Engineer: The target is a cupin domain-containing protein from Parabacteroides: MKEKQGLSKVEIKRVVIPQSGKAEYHLHPCSVVGHVVSGTLSFHVEGEKAQLLTGGEVFYEPKNKPILHFDNASDSEFLVFIAYYLIEECEDLIVLLPEK

The starting nanobody, numbered sequentially like the target, is: QVQLVESGGRLVQTGGSLRLSCAASGDTSIIQQMGWFRQAPGKEREFVAAILLGFAITYYADSVAGRFTISRDNAKNTVALQMNSLKPEDTAIYYCAAGLDAEYVDDYDYWGQGTQVTVSS

Predicted structure:
């Protein structure tokens, strides 16, 4: 994170995604940071380089930036990650975008 | 306390399509995932599809992948299951379920009463 954040709270979620789970095209009105616990995350912020992240690696979903991929890259193993929602004054935590 | 009400189940022909809807009411802000399950006569309830509300991540049972789509209405606290290319083996009571966290794939705390889907030959 490269900017000051005026947070009202942090919500922390441990999430398990079965094999082949895929995110729809979306953005977060408030930033999300997190890290992979186990498995492989296919992660792509629009306009940035696509990444494959494994255990111990971190991800950053900047507020209001479209997310092209946030998927379990495995068709056979679970993905586990911890996400930290950095909540400011946003009412919605996620917004679905029209398909590209 | 969360209440779930399914709608849309009916009789359809093989190859047809059907859209189920699930309306959540009560303390809906605590819901972290929603899913669809089904139970055919004489069988155990089985998973169909889920959506993780905080990340818009969807996943499906192998038996319905490519034919069914789970979706969410951002504004309405509703989740839908679009069922295409229906087969007789899709005949079941379909249940909507809601979970208070996404730490485990089968961790659902609230269940609807179910809606009957019947697919005729």
């Amino acid at each position: 994170m490269k900017e000051k954040q005026g947070l009202s709270k942090v919500e922390i979620k441990r999430v398990v995604i079965p094999q082949s789970g895929k995110a729809e095209y979306h953005l977060h009105p408030c930033s999300v940071v997190g890290h992979v616990v186990s498995g492989t995350l296919s992660f792509h912020v629009e306009g940035e380089k696509a990444q494959l992240l494994t255990g111990g690696e971190v991800f950053y979903e900047p507020k209001n930036k479209p997310i092209l991929h946030f998927d379990n890259a495995s068709d056979s193993e679970f993905l586990v990650f911890i996400a930290y929602y950095l909540i400011e004054e946003c009412e919605d935590l996620i917004v679905l975008l029209p398909e590209k | 306390q969360v209440q779930l009400v399914e709608s849309g189940g009916r009789l359809v022909q093989t190859g047809g399509s059907l859209r189920l809807s699930c309306a959540a009411s009560g303390d809906t802000s605590i819901i972290q995932q929603m899913g669809w399950f089904r139970q055919a006569p004489g069988k155990e309830r089985e998973f169909v599809a889920a959506i993780l509300l905080g990340f818009a991540i969807t996943y499906y049972a192998d038996s319905v992948a490519g034919r069914f789509t789970i979706s969410r209405d951002n504004a309405k606290n509703t989740v839908a299951l679009q069922m295409n290319s229906l087969k007789p083996e899709d005949t079941a009571i379909y249940y909507c379920a809601a979970g208070l966290d996404a730490e485990y794939v089968d961790d659902y705390d609230y269940w609807g009463q179910g809606t009957q889907v019947t697919v005729s030959s």

Analyst: All structures and binding outcomes here are computed predictions, untested by experiment.

Engineer: The first trial puts valine in place of the binder's Ile57 in CDR2 and threonine in place of Ala102 in CDR3. Ile57 rests against the target's Ile17, Gly21, Lys22, Ala23 and Phe70; Ala102 pairs backbones with its Val16. Does this make the binder less effective?

Analyst: No, more effective in the prediction, so both changes carry forward. Val57 loses Phe70. Thr102 keeps the pairing, touches the target's Val15 and hydrogen-bonds to its Arg14 backbone. Either change could be responsible.

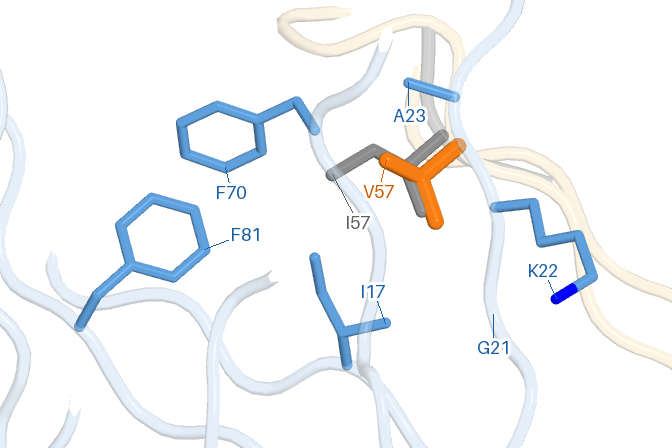
Valine in place of Ile57 near the target's Ile17, Ala23 and Phe70, with the old side chain gray, the new orange and target residues blue. Here and below, any dashes link polar atoms that lie close in one sampled model; a bond that most other predictions lack is treated as absent in the text.

Engineer: Val57 touches the target's Ile17, Gly21, Lys22 and Ala23. Which way does leucine in its place shift affinity?

Analyst: Downward; predicted affinity drops, so valine stays. Leucine reaches the target's Phe70 and Phe81 but leaves Gly21. Its longer shape may fit less comfortably.

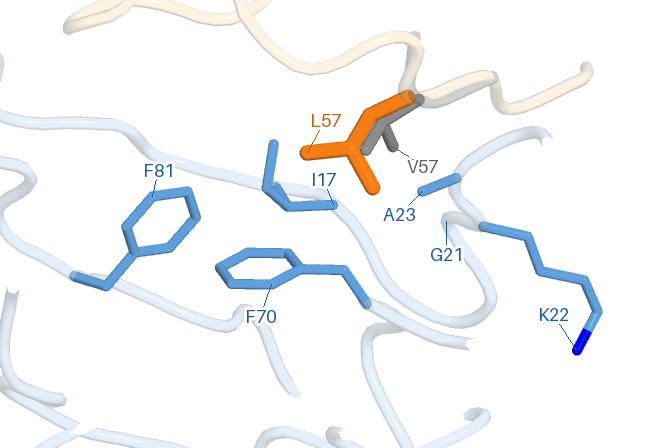
Leucine in place of Val57, with the target's Gly21, Phe70 and Phe81.

Engineer: In CDR3, Val105 lies against the target's Pro18 and Phe78. Would you keep or drop proline in its place?

Analyst: Keep it; predicted binding improves. Pro105 touches the target's Val16 and Pro18, and the binder's Glu103 gains a salt bridge to the target's Arg14. Proline restricts the backbone, which may steady the loop.

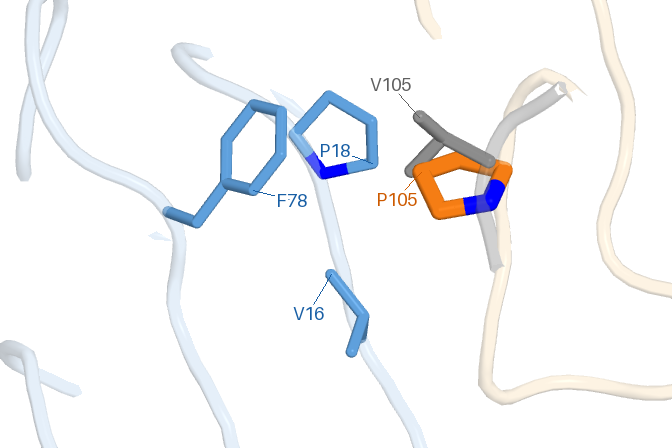
Proline in place of Val105, with the target's Val16, Pro18 and Phe78.

Engineer: With Val57 against the target's Ile17 and Gly21 through Ala23, is isoleucine in its place better, worse or the same as the best design so far?

Analyst: Worse, as modelled. Isoleucine regains the target's Phe70, but the binder's Glu103 loses its salt bridge. Like leucine, it suggests that extra bulk here is unhelpful, so valine remains.

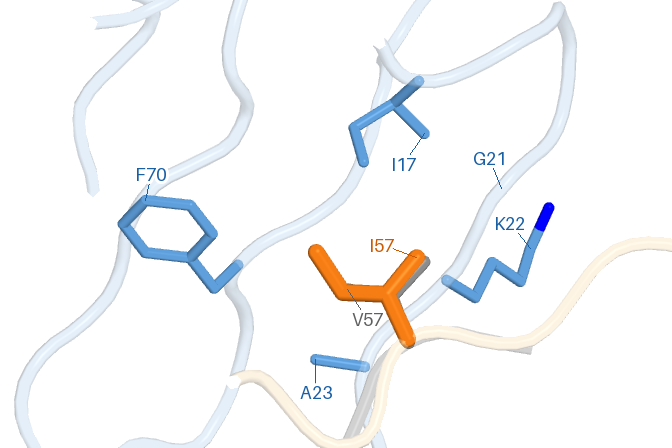
Isoleucine in place of Val57, with the target's Ile17, Ala23 and Phe70.

Engineer: Next come glycine in place of Ala56, which pairs backbones with the target's Glu24, and glutamine in place of Glu103, the partner of its Arg14. Is binding preserved?

Analyst: No, predicted binding is reduced, and neither change stays. The pairing survives, and Gln103 still touches Arg14 but cannot form a salt bridge. Lost charge or glycine's flexibility could explain it.

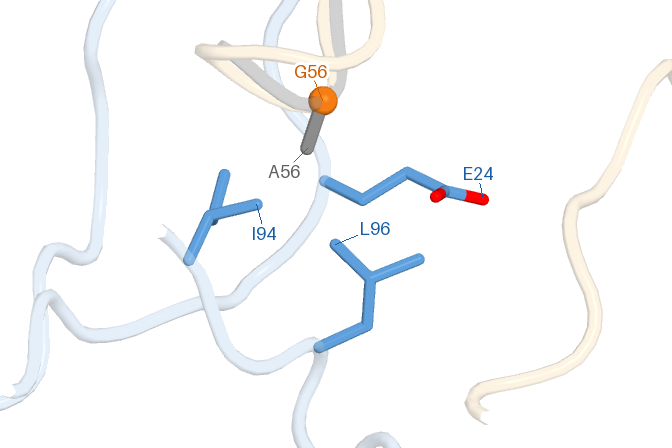
Glycine in place of Ala56, with the target's Glu24, Ile94 and Leu96.

Engineer: Pro105 sits on the target's Val16 and Pro18. Should I expect leucine in its place to leave binding intact or change it?

Analyst: Expect a large change for the worse, so proline stays. Leucine keeps both contacts and adds the target's Phe78. Since valine also trails proline, backbone restraint seems more valuable here than hydrophobic reach.

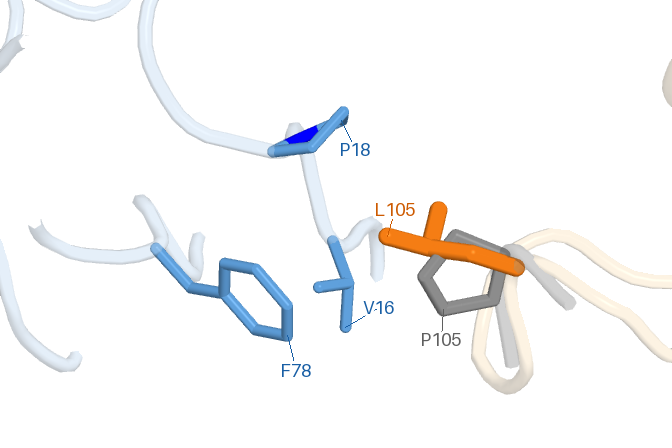
Leucine in place of Pro105, with the target's Val16, Pro18 and Phe78.

Engineer: Does glutamine in place of Ala56, the backbone partner of the target's Glu24, make the binder less effective?

Analyst: Yes, less effective as computed, and alanine stays. Glutamine keeps the pairing and reaches the target's Ile94 and Leu96, whose hydrocarbon side chains may be poor company for an amide.

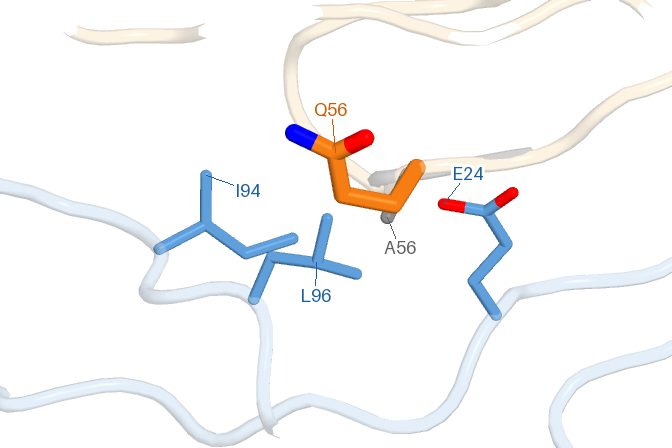
Glutamine in place of Ala56, with the target's Glu24, Ile94 and Leu96.

Engineer: Predict how affinity shifts with glutamine in place of Val57, which covers the target's Ile17 and Gly21 through Ala23.

Analyst: Sharply downward, in the prediction, so it is dropped. Glutamine hydrogen-bonds to the backbones of the target's Ala23 and Phe70 but loses Gly21 and Lys22. Those bonds probably don't repay burying a longer, polar side chain.

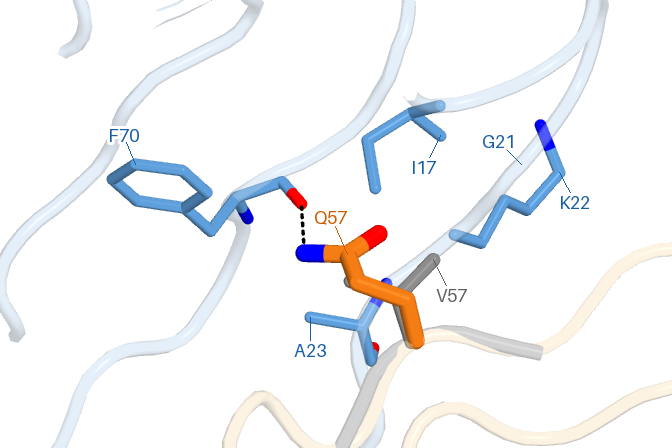
Glutamine in place of Val57, with the target's Ile17, Ala23 and Phe70.

Engineer: Now glutamine in place of Val57, at that same patch, comes with arginine in place of Thr58, which pairs backbones with the target's Lys22. Keep or drop?

Analyst: Drop it; predicted binding suffers badly. Arg58 keeps the pairing and forms a salt bridge with the target's Glu24, while Gln57 still bonds to its Phe70 backbone. Glutamine alone is already costly, so arginine's own effect is unclear.

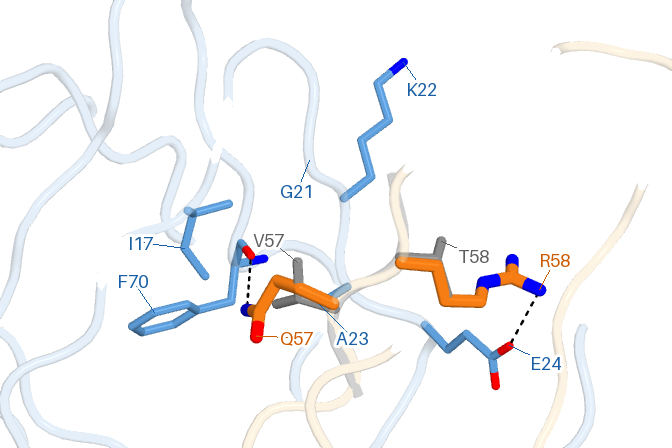
Glutamine in place of Val57 and arginine in place of Thr58, with the target's Ile17, Lys22 and Glu24.

Engineer: In CDR2, Leu52 only grazes the target's Val15 through Ile17, and Tyr59 rests on its Pro18. Is tryptophan in place of Leu52 with leucine in place of Tyr59 better, worse or the same?

Analyst: Much worse, by prediction; both are discarded. Leu59 keeps Pro18, while Trp52 touches Ile17 and Pro18 and bonds to the Val16 backbone. However, the binder's Gln32 and Thr102 lose hydrogen bonds to the target's Lys13 and Arg14. The large ring may displace its neighbors, though leucine could contribute.

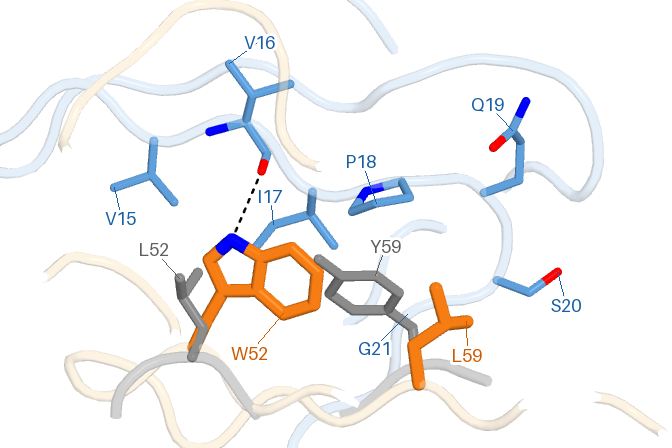
Tryptophan in place of Leu52 and leucine in place of Tyr59, with the target's Val16, Ile17 and Pro18.

Engineer: Glu103 has its salt bridge to the target's Arg14. Is binding preserved with leucine in its place?

Analyst: No, predicted binding falls steeply, so glutamate stays. Leucine still touches Arg14, but the bridge is gone, suggesting that an acid suits this positive neighbor.

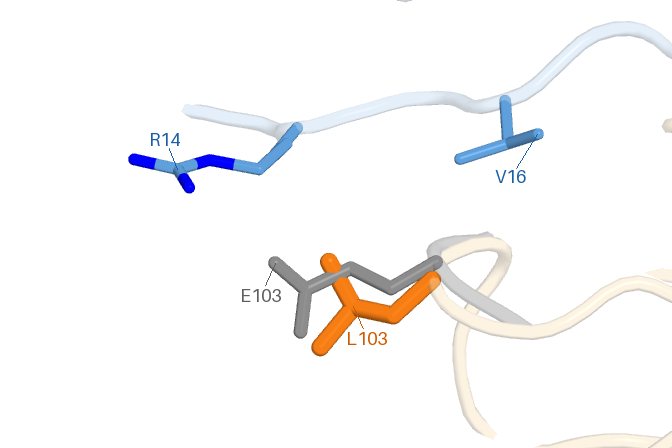
Leucine in place of Glu103, with the target's Arg14 and Val16.

Engineer: Gln32 in CDR1 hydrogen-bonds to the target's Lys13, and Phe55 in CDR2 contacts its Val15, Phe81, Ala83 and Tyr85. What should I expect from glutamate in place of Gln32 with glutamine in place of Phe55?

Analyst: A predicted change for the better, making this the best design so far. Glu32 forms a salt bridge with Lys13. Gln55 gives up Phe81 and Ala83, keeps Val15 and hydrogen-bonds to Tyr85. Both polar matches could help, but their effects aren't separated.

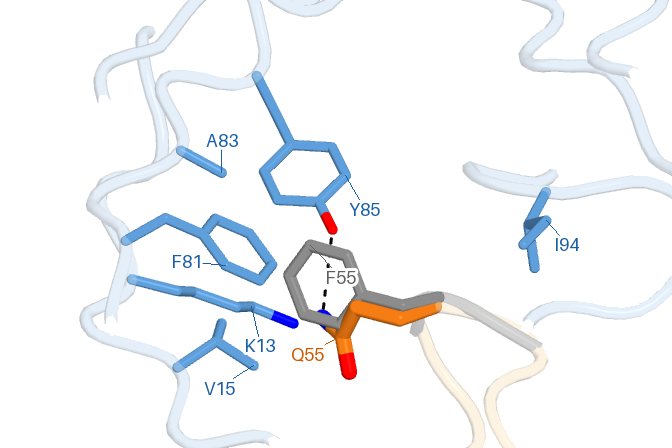
Glutamine in place of Phe55, with the target's Val15, Phe81 and Tyr85.

Engineer: Leu52 skims the target's Val15 through Ile17, and Val57 meets its Ile17 and Gly21 through Ala23. Do proline in place of Leu52 and phenylalanine in place of Val57 make the binder less effective?

Analyst: Yes, far less in the prediction, and both are dropped. No reliable binding arrangement emerges, so new contacts can't be read. Proline might distort CDR2, or phenylalanine might be too large.

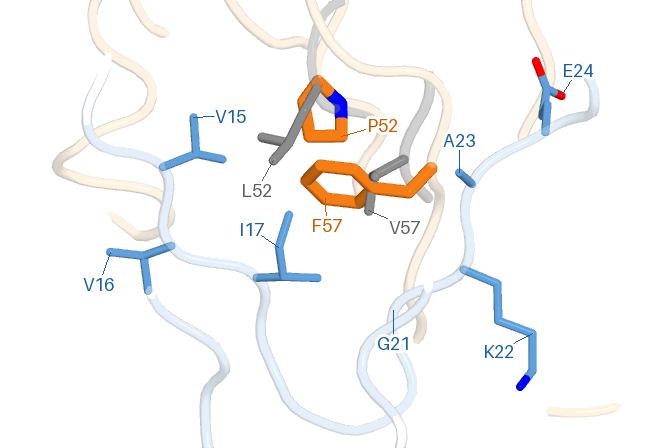
Proline in place of Leu52 and phenylalanine in place of Val57, with the target's Val15, Ile17 and Ala23.

Engineer: Tyr59 touches the target's Pro18, and Glu103 its Arg14. Which way does affinity move with phenylalanine in place of Tyr59 and tryptophan in place of Glu103?

Analyst: Predicted affinity moves far downward, so neither stays. The binder docks differently, with Phe59 against the target's Val15, Ile17, Lys22 and Ala23, and Trp103's backbone bonding to Arg14. Losing the acid again is a plausible cause, but it isn't isolated here.

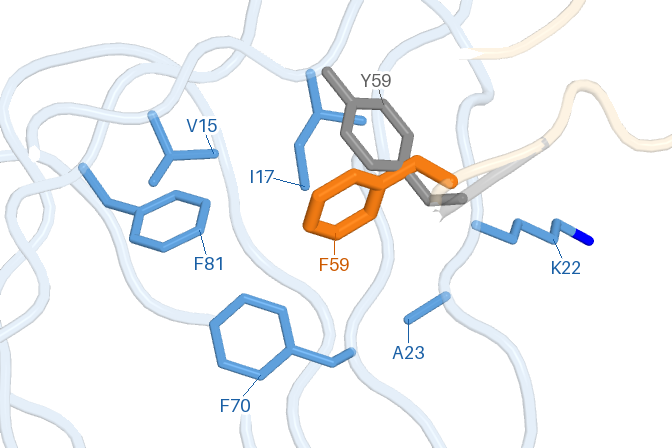
Phenylalanine in place of Tyr59 near the target's Val15, Ile17 and Lys22, with the old binder laid onto the new pose.

Engineer: Gln55 touches the target's Val15 and bonds to its Tyr85, while Tyr59 covers its Pro18. Would you keep glycine in place of Gln55 with valine in place of Tyr59?

Analyst: Drop it; modelled binding suffers greatly. Val59 keeps Pro18, but Gly55 loses both partners and merely brushes the target's Glu24 and Leu96. The missing side chain, a looser loop or less cover over Pro18 could each matter.

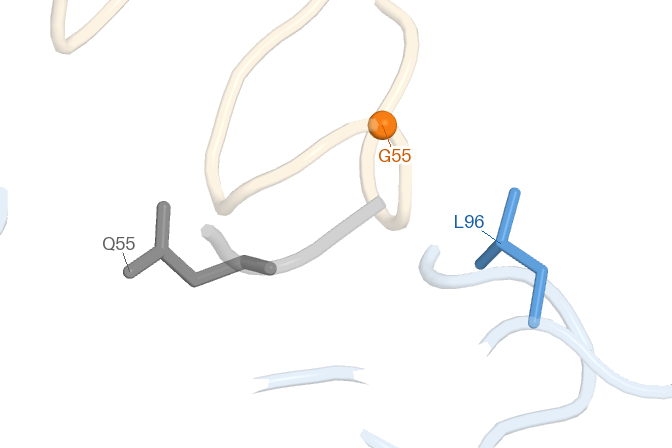
Glycine in place of Gln55 near the target's Leu96, with the old binder laid onto the new pose.

Engineer: Gly54's backbone hydrogen-bonds to the target's Tyr85, and Tyr59 lies on its Pro18. Is arginine in place of Gly54 with histidine in place of Tyr59 better, worse or the same?

Analyst: About the same, as predicted, so the best design so far stands. His59 keeps Pro18. Arg54 leans on Tyr85 and forms a salt bridge with the target's Glu11, but sits near its positive Lys13. The binder's Thr102 also loses its bond to the target's Arg14. Gains and losses may cancel.

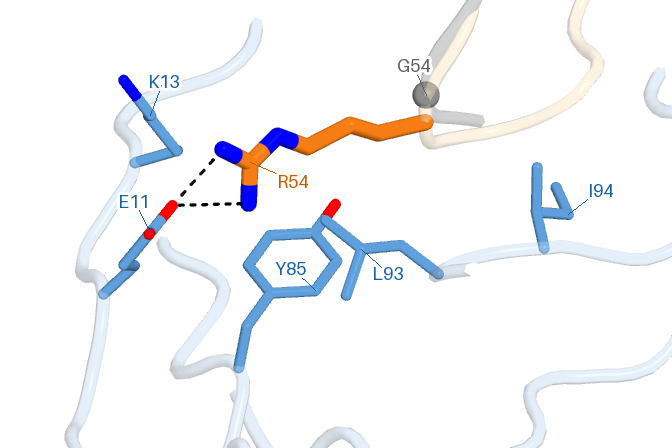
Arginine in place of Gly54, with the target's Glu11, Lys13 and Tyr85.

Engineer: Which design is best overall?

Analyst: The one with Glu32, Gln55, Val57, Thr102 and Pro105. Its interface is confidently modelled, and it is predicted to bind far better than the start: QVQLVESGGRLVQTGGSLRLSCAASGDTSIIEQMGWFRQAPGKEREFVAAILLGQAVTYYADSVAGRFTISRDNAKNTVALQMNSLKPEDTAIYYCAAGLDTEYPDDYDYWGQGTQVTVSS

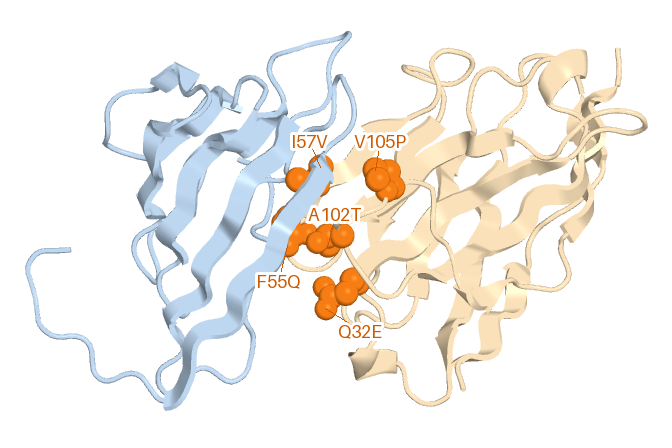
The final complex, with the target pale blue, the binder pale orange and side chains that differ from the start as orange spheres.

Engineer: What does this target want from a binder?

Analyst: The predictions favor backbone pairing from binder positions 56, 58 and 102 to the target's Glu24, Lys22 and Val16. Around that, they favor compact binder side chains: alanine at 56, valine at 57 against the target's Ile17, and proline at 105 against its Val16 and Pro18. They also favor glutamate at 103 beside the target's Arg14, although the final model shows contact without the salt bridge.

The binder's Glu32 facing the target's Lys13, Gln55 facing Tyr85 and Thr102 facing Val15 are favored too, but only as parts of paired changes. Binder position 59 covers the target's Pro18 with tyrosine, and histidine appears tolerable alongside Arg54.

The predictions argue against larger or polar residues at 57, removing the acid at 103, and extending 56 or 105 just to reach more surface.